The target is a DUF982 domain-containing protein from Ciceribacter.

Target sequence: MEDHMNELHITWCKPVIIRLPSGLTRRFDGPYEAKDFLENEWPLRRGRHRDNASRQCEAALKRIGSAEIAREAFIAAAIEADCYDTGEIAAAA

Starting nanobody, numbered sequentially along the chain: EVQLVESGGGLVQTGDSLRLSCAASGSSFIINQMAWFRQAPGKQRELVARVTYSGRTKYADFAKVRFTISRDTAKQTVYLQMSSLRPEDTAVYYCAVRVEVPDYWGQGTQVTVSS

This is the structural model for those sequences.
């Protein structure tokens, strides 16, 4: 059950796509790359949700937290940073 | 699940102002977009304005000058300040929010502007 060599292989059921301020998009398949990006390349220097996402991603990588909870936390950080584009609310049904 | 409570509608005269409010409630989650739509009798529902978590706004052409959308993220509440109201603004006004998917809609609040 334990896989110390596969930290990079912890993946989310669905990737997270963010749109950076430059206009470029970036795909994240799991908490490893997400944590690295949050700590080193994140558009906002500070943020409550950024900090929580970093903690949840780390917990998932250490296998003491849920990878899917980390995904939800990363999405919240992306919304906080104005980097999460889900499209516009549509009037037509 | 998100529940929406709209308030502030009513009957007003041409030239009056009115402020609509919509409070979102639910478990702790972050709302990406909050919006106001309206639907006049016999017409399609149309966007009035929407605001993102960071505060970026988008307005329909008819609303750009006379209406202002704002949100209070701490209260998870969105407002629509309507000024210089005209009879053609008469409609049911709907609050809508997006977390990720799906969108959530309020029941609507009637605004009636008399001549």
């Amino acid at each position: 059950m334990e896989d110390h060599m596969n930290e990079l292989h912890i993946t989310w059921c669905k990737p997270v796509i963010i749109r950076l301020p430059s206009g470029l998009t970036r795909r994240f398949d799991g908490p490893y790359e997400a944590k690295d990006f949050l700590e080193n390349e994140w558009p906002l220097r500070r943020g409550r949700h950024r900090d929580n996402a970093s903690r949840q991603c780390e917990a998932a990588l250490k296998r003491i937290g849920s990878a899917e909870i980390a995904r939800e936390a990363f999405i919240a950080a992306a919304i906080e940073a104005d980097c999460y584009d889900t499209g516009e609310i549509a009037a037509a049904a | 699940e998100v529940q929406l409570v709209e308030s502030g509608g009513g009957l007003v005269q041409t030239g009056d102002s009115l402020r609509l409010s919509c409070a979102a409630s639910g478990s702790s989650f972050i709302i990406n977009q909050m919006a106001w739509f309206r639907q006049a009798p016999g017409k399609q529902r149309e966007l009035v304005a929407r605001v993102t978590y960071s505060g970026r706004t988008k307005y329909a052409d008819f609303a750009k000058v006379r209406f202002t959308i704002s949100r209070d993220t701490a209260k998870q509440t969105v407002y629509l300040q309507m000024s210089s109201l005209r009879p053609e603004d008469t409609a049911v006004y709907y609050c809508a929010v997006r977390v990720e998917v799906p969108d959530y809609w309020g029941q609507g609040t009637q605004v009636t502007v008399s001549s």

Every structure and every effect on binding described here was computed; nothing was measured in a laboratory.

## Mutant 1: I30->P/S54->T/A96->P/R98->L

The first mutant changed four binder residues. In the parent, I30 in CDR1 nestled against the target's H49, A76 and I79. S54 in CDR2 hydrogen-bonded to the target's D82. In CDR3, A96 rested on the target's I89, while the R98 side chain touched I89 and hydrogen-bonded to the backbone of T86 and G87.

Predicted effect on affinity, I30->P/S54->T/A96->P/R98->L: strongly detrimental. The model no longer settled on a reliable way of docking, so there were no new contacts to read. Leucine cannot make arginine's hydrogen bonds, which may have contributed, but the four changes were never separated. The starting design remained the parent.

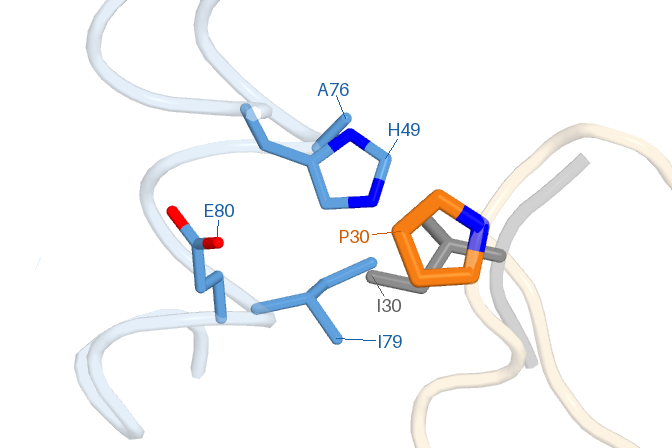
Close-up of I30->P, with the old side chain in gray, the new one in orange and the target's H49, A76, I79 and E80 in blue. In every panel, a dashed line is a polar contact in that particular model; the description keeps to bonds found in a majority of the models.

## Mutant 2: S54->A/E100->L

This mutant returned to S54, with its hydrogen bond to the target's D82, and added a change at E100 in CDR3. E100 formed a salt bridge with the target's R71 and both hydrogen-bonded to and lay against Y84.

S54->A/E100->L in the binder, when compared with the parent, produced tighter predicted binding. A54 still sat against D82, and L100 still covered Y84, though the polar bonds were gone. Elsewhere, the binder's F29 gained contact with the target's I75 and A76. N32 reached T86 but gave up a hydrogen bond to the backbone of Y84. A plausible reason is that the nonpolar replacements suited a largely greasy contact, though the pair cannot be split. Both changes were carried forward.

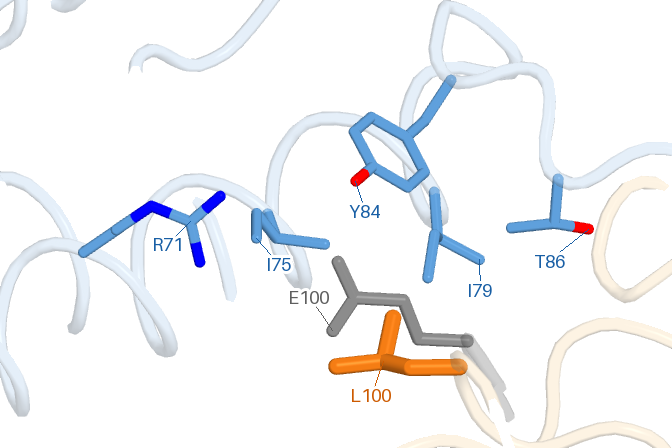
Close-up of E100->L, with the target's R71, I75, I79, Y84 and T86.

## Mutant 3: R98->T

A single change again tested R98. In the new parent its side chain hydrogen-bonded to the backbone of the target's T86 and E88 and lay along I89.

Flagging R98->T: predicted to be much looser than the parent. T98 kept only a faint touch on I89. The damage spread, too: the binder's F29 lost I75, N32 lost its packing with T86, and F37 lost A90. Threonine is shorter and uncharged, so it probably could not replace arginine's reach in this parent. R98 stayed.

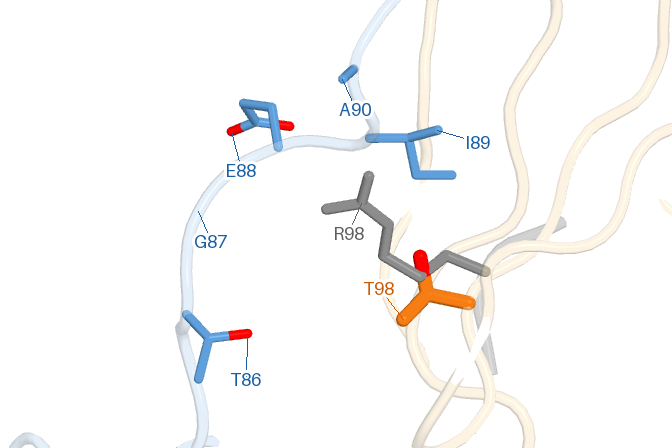
Close-up of R98->T, with the target's T86, G87, E88, I89 and A90.

## Mutant 4: Y53->T/V97->M

Y53 in CDR2 lay over the target's I79 and E80. V97 in CDR3 made only a marginal contact with I89.

With Y53->T/V97->M, predicted binding weakened greatly, and the modelled complex lost any dependable arrangement. Threonine lacks tyrosine's broad aromatic ring, so lost coverage of I79 is a reasonable suspect, but the mutant could not show which change did the harm. Neither was kept.

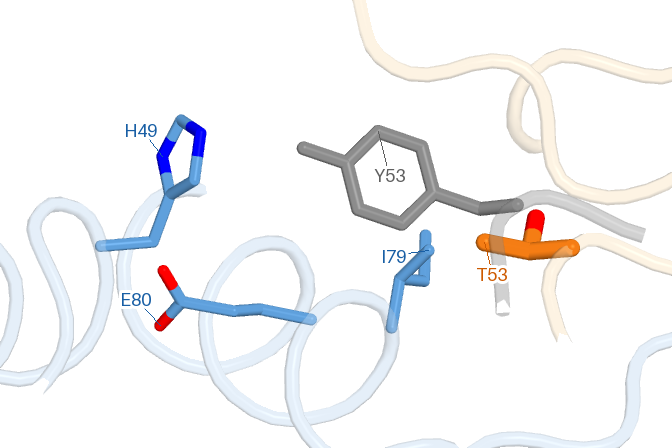
Close-up of Y53->T, with the target's H49, I79 and E80.

## Mutant 5: F29->L/N32->T/A54->R/K58->R

Two of these changes fell in CDR1. F29 sat against the target's E72, I75 and A76; N32 touched I79 and T86 and hydrogen-bonded to T86. The other two were in CDR2, where A54 rested on D82 and K58 lightly brushed E88.

Predicted effect on affinity, F29->L/N32->T/A54->R/K58->R: strongly detrimental. No trustworthy docked position emerged. The added arginine faced an acidic residue, so charge alone offers no easy explanation. Losing the aromatic ring at position 29 may have mattered, but that is only an inference from a group of four. The parent was unchanged.

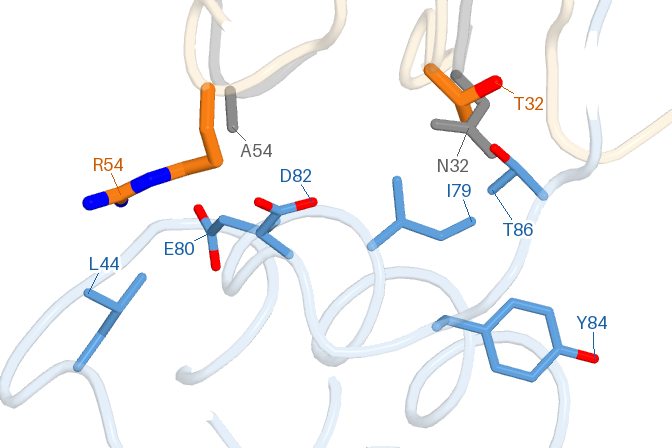
Close-up of N32->T and A54->R, with the target's L44, I79, E80, D82, Y84 and T86.

## Mutant 6: L100->F

This single change swapped one nonpolar residue for a larger, aromatic one. L100, carried forward from the second mutant, lay against the target's Y84.

L100->F in the binder, when compared with the parent, produced roughly equivalent predicted binding. F100 held no lasting contact with the target, yet the prediction hardly moved. The contacts do not explain why losing Y84 cost so little. L100 was retained.

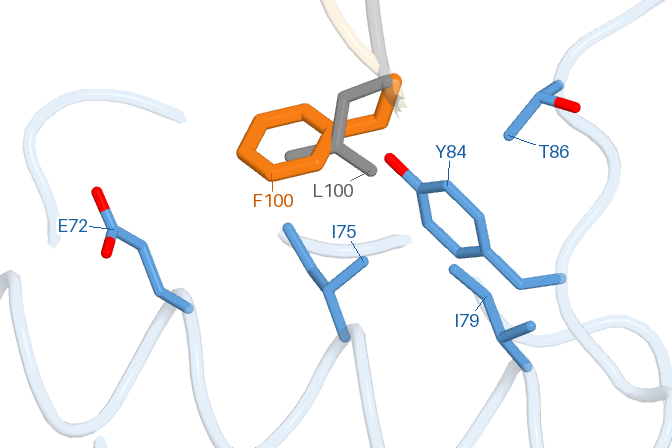
Close-up of L100->F, with the target's E72, I75, I79, Y84 and T86.

## Mutant 7: V97->W

V97, with its marginal contact to the target's I89, was now changed alone, to the bulkiest natural side chain.

Flagging V97->W: predicted to be looser than the parent. W97 touched I89 no more firmly than valine had. Around it, the binder's I30 gained H49 and E80, and Q33 gained I89, but F29 lost E72, I75 and A76 altogether. Tryptophan's size probably disturbed the neighboring fit without earning a contact of its own. V97 stayed.

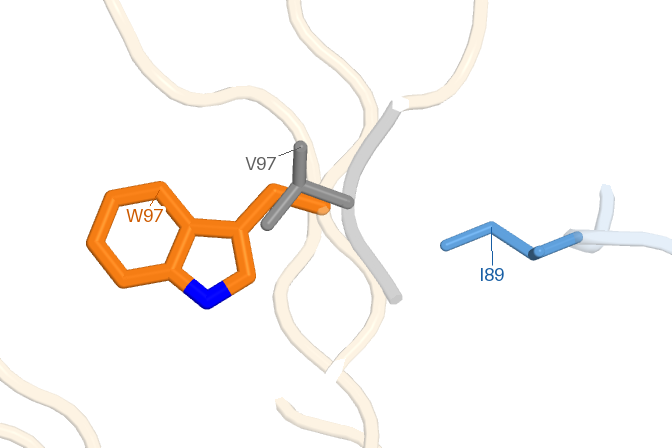
Close-up of V97->W, with the target's I89.

## Mutant 8: R50->S/R98->T/L100->M/D103->L

R50 in CDR2 formed a salt bridge with the target's E88. In CDR3, R98 hydrogen-bonded to the backbone of T86 and E88 and touched I89, L100 lay on Y84, and D103 lay on I89.

With R50->S/R98->T/L100->M/D103->L, predicted binding improved. The binder shifted its position on the target. S50 and T98 made only slight contacts, with I89 and E88 respectively, while M100 moved onto I75 and L103 covered E88 and I89. N32 recovered its hydrogen bond to the backbone of Y84 but lost T86; Q33 exchanged a hydrogen bond to the backbone of G87 for contact with I89; F37 gained A92.

R98->T had looked poor alone, so its cost evidently depended on its surroundings. The likeliest gain was nonpolar L103 beside I89, though the group was never dissected. All four changes were carried forward.

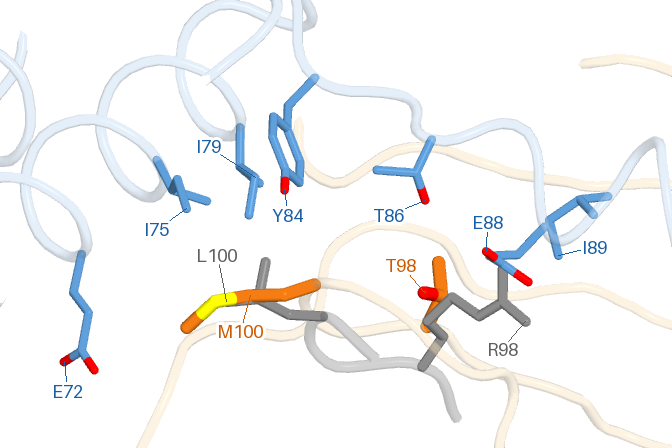
Close-up of R98->T and L100->M, with the target's E72, I75, I79, Y84, T86, E88 and I89.

## Mutant 9: Y53->N/V101->Y/P102->Y/L103->M

Y53 still covered the target's I79 and E80, and L103 lay against E88 and I89. Between them in importance, by contact, came V101, which grazed T86 and E88, and P102, which grazed E88.

Predicted effect on affinity, Y53->N/V101->Y/P102->Y/L103->M: strongly detrimental. The docked arrangement could not be modelled with any certainty. Two large tyrosines side by side in CDR3 may have been too bulky, but the loss of Y53 is an equally open explanation. The parent carried on unchanged.

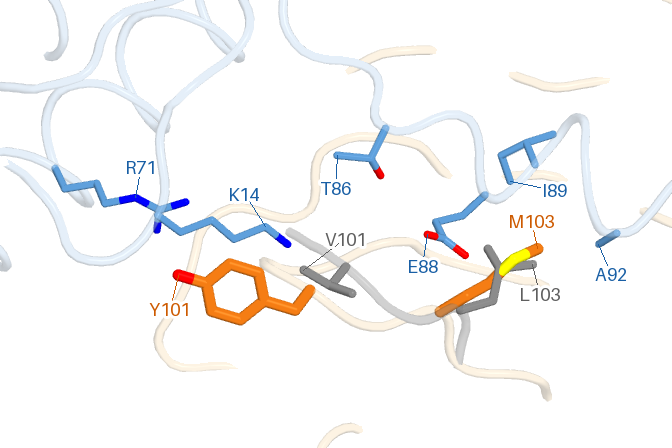
Close-up of V101->Y and L103->M, laid onto the earlier design's pose, with the target's K14, R71, T86, E88, I89 and A92.

## Mutant 10: S28->P

S28 sat in CDR1, just before F29, and had no lasting contact with the target.

S28->P in the binder, when compared with the parent, produced roughly equivalent predicted binding. P28 made no lasting contact either. A residue away from the target has little direct influence, which probably accounts for the result. S28 was kept.

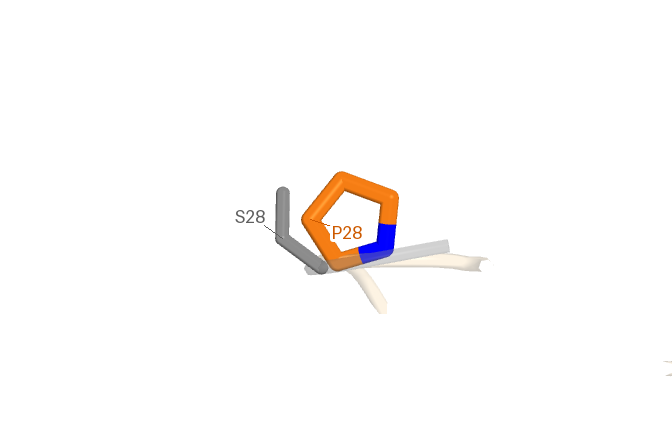
Close-up of S28->P, with no target residue close enough to be drawn.

## Mutant 11: N32->D/M100->Y/V101->P/L103->F

N32 touched the target's I79, and its side chain hydrogen-bonded to the backbone of Y84. M100 lay on I75, V101 grazed T86 and E88, and L103 covered E88 and I89.

Flagging N32->D/M100->Y/V101->P/L103->F: predicted to be much looser than the parent. No dependable docking survived. Aspartate brought a negative charge to a surface already rich in acidic residues, a possible cause, but three CDR3 changes came with it. None was adopted.

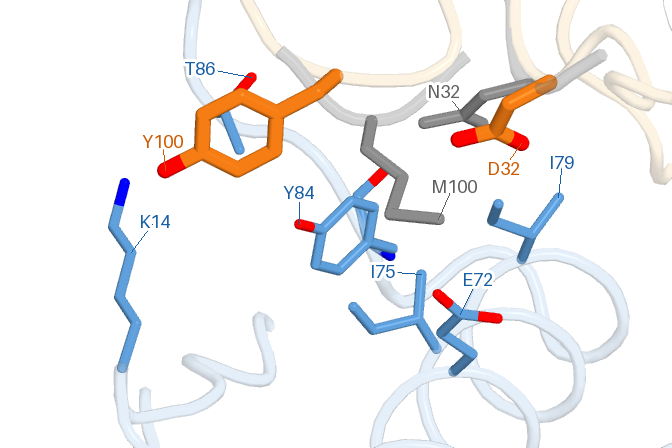
Close-up of N32->D and M100->Y, laid onto the earlier design's pose, with the target's K14, E72, I75, I79, Y84 and T86.

## Mutant 12: I31->L

I31 in CDR1 only skimmed the target's I79. Isoleucine and leucine are the same size and equally nonpolar, differing in where the side chain branches.

With I31->L, predicted binding weakened greatly, and the model gave no reliable docked position. So slight a contact does not explain so large an effect, and the reason remained unclear. I31 stayed.

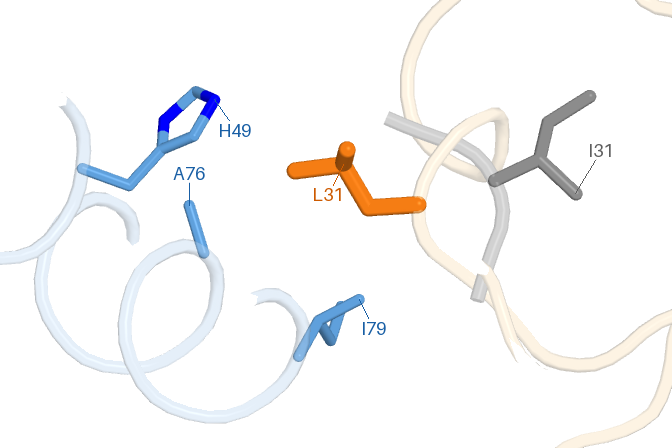
Close-up of I31->L, laid onto the earlier design's pose, with the target's H49, A76 and I79.

## Mutant 13: N32->M/Q33->M/T52->R/L103->K

N32 again offered its contact with the target's I79 and its hydrogen bond to the backbone of Y84. Q33 lay on I89, T52 in CDR2 touched and hydrogen-bonded to D82, and L103 covered E88 and I89.

Predicted effect on affinity, N32->M/Q33->M/T52->R/L103->K: strongly detrimental. The docking became too uncertain to interpret. Both new positive charges faced acidic neighbors, yet that did not rescue the mutant. Methionine could not supply asparagine's hydrogen bond, one possible cause among four changes. The parent stood.

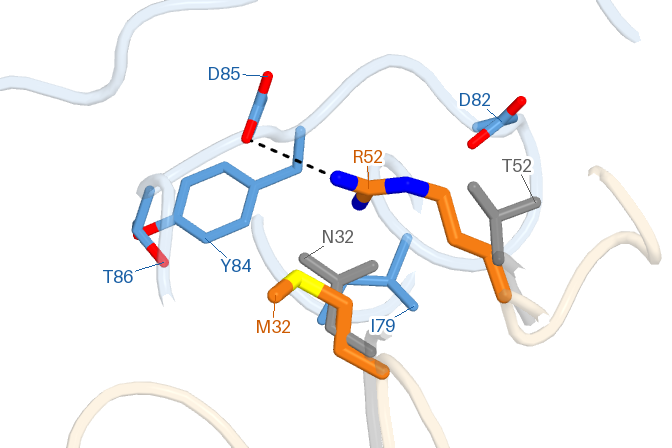
Close-up of N32->M and T52->R, with the target's I79, D82, Y84, D85 and T86.

## Mutant 14: F29->R/N32->M/Y53->S/L103->M

This mutant altered F29, which sat on the target's E72, I75 and A76; N32, with I79 and the backbone of Y84; Y53, over I79 and E80; and L103, against E88 and I89.

F29->R/N32->M/Y53->S/L103->M in the binder, when compared with the parent, produced much looser predicted binding, with no trustworthy pose. Two aromatic residues disappeared at once, so reduced nonpolar coverage was a likely contributor, though not an isolated one. All four original residues remained.

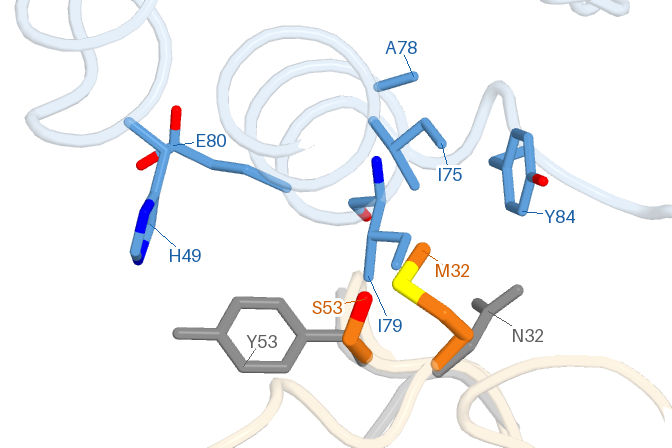
Close-up of N32->M and Y53->S, laid onto the earlier design's pose, with the target's H49, I75, A78, I79, E80 and Y84.

## Mutant 15: Q33->L/Y53->H/R56->Y/V101->I

Q33 lay on the target's I89, and Y53 on I79 and E80. R56 in CDR2 formed a salt bridge with D82, while V101 grazed T86 and E88.

Flagging Q33->L/Y53->H/R56->Y/V101->I: predicted to be much looser than the parent. The modelled interface lost its definition. Tyrosine carries no positive charge to pair with D82, so the missing salt bridge may have hurt, but the other changes could have too. The parent was retained.

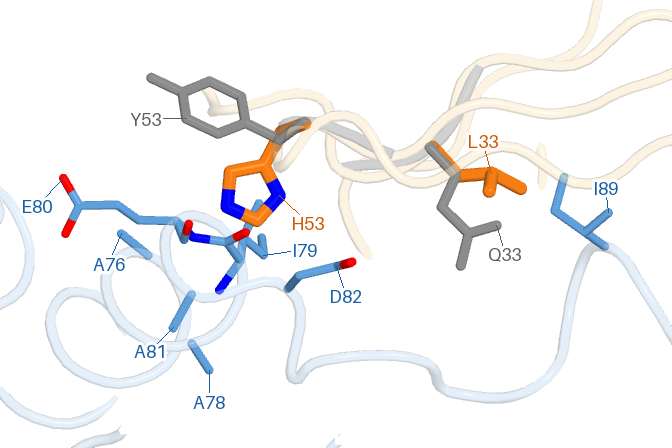
Close-up of Q33->L and Y53->H, laid onto the earlier design's pose, with the target's A76, A78, I79, E80, A81, D82 and I89.

## Mutant 16: P102->V

P102 was now changed alone. It made a fleeting contact with the target's E88.

With P102->V, predicted binding improved. V102 itself had no lasting contact, so any benefit was indirect. The binder's I30 gained H49, T98 gained I89 and V101 gained T86, while T52 lost its packing against D82 and L103 lost I89. Valine is less rigid than proline, which may have let CDR3 settle differently. The change was adopted.

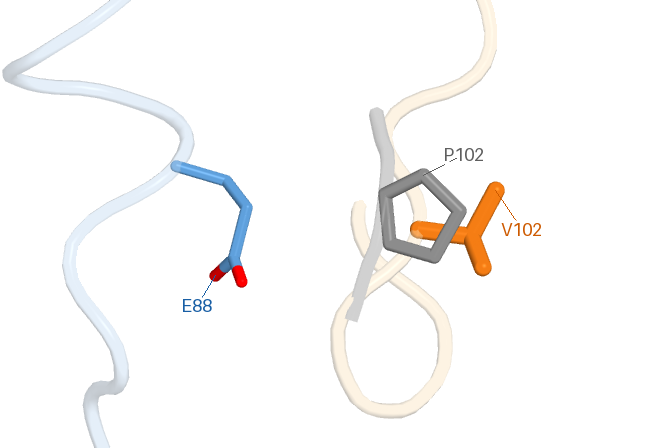
Close-up of P102->V, with the target's E88.

## The final design

This last mutant was the best design overall, predicted to bind far better than the starting nanobody. It combined R50->S, S54->A, R98->T, E100->M, P102->V and D103->L.

Final sequence: EVQLVESGGGLVQTGDSLRLSCAASGSSFIINQMAWFRQAPGKQRELVASVTYAGRTKYADFAKVRFTISRDTAKQTVYLQMSSLRPEDTAVYYCAVTVMVVLYWGQGTQVTVSS

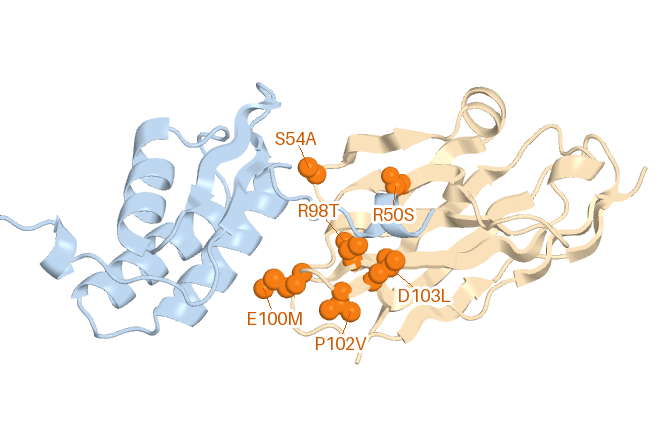
The whole final complex, with the target in pale blue, the binder in pale orange and the side chains that differ from the start as orange spheres.

## What this target wants from a binder

The predictions favored a nonpolar core edged with a few well-placed polar contacts. In CDR1, F29 and I30 covered the target's helical surface around I75, A76 and I79. Keeping an aromatic at 29 and a nonpolar residue at 30 looked sensible, though replacements there were tried only in groups. I31 deserved caution: even leucine was predicted to be costly.

N32 and Y53 were also best left alone. Every mutant that changed either one fared much worse, but always with other changes present. N32 offered a hydrogen bond to the backbone of Y84, and Y53 an aromatic face for I79. Near D82, the predictions favored keeping R56 for its charge and T52 for its hydrogen bond, with small alanine acceptable at 54.

In CDR3, position 100 favored a nonpolar side chain: leucine and methionine both appeared in improved designs, and phenylalanine was neutral. Leucine at 103 and valine at 102 were also favored. Position 98 depended on context, since threonine was harmful alone but acceptable alongside three other changes.

The main things to avoid were tryptophan at 97, several simultaneous changes to contact residues, and the assumption that extra positive charge would always help against this acidic surface.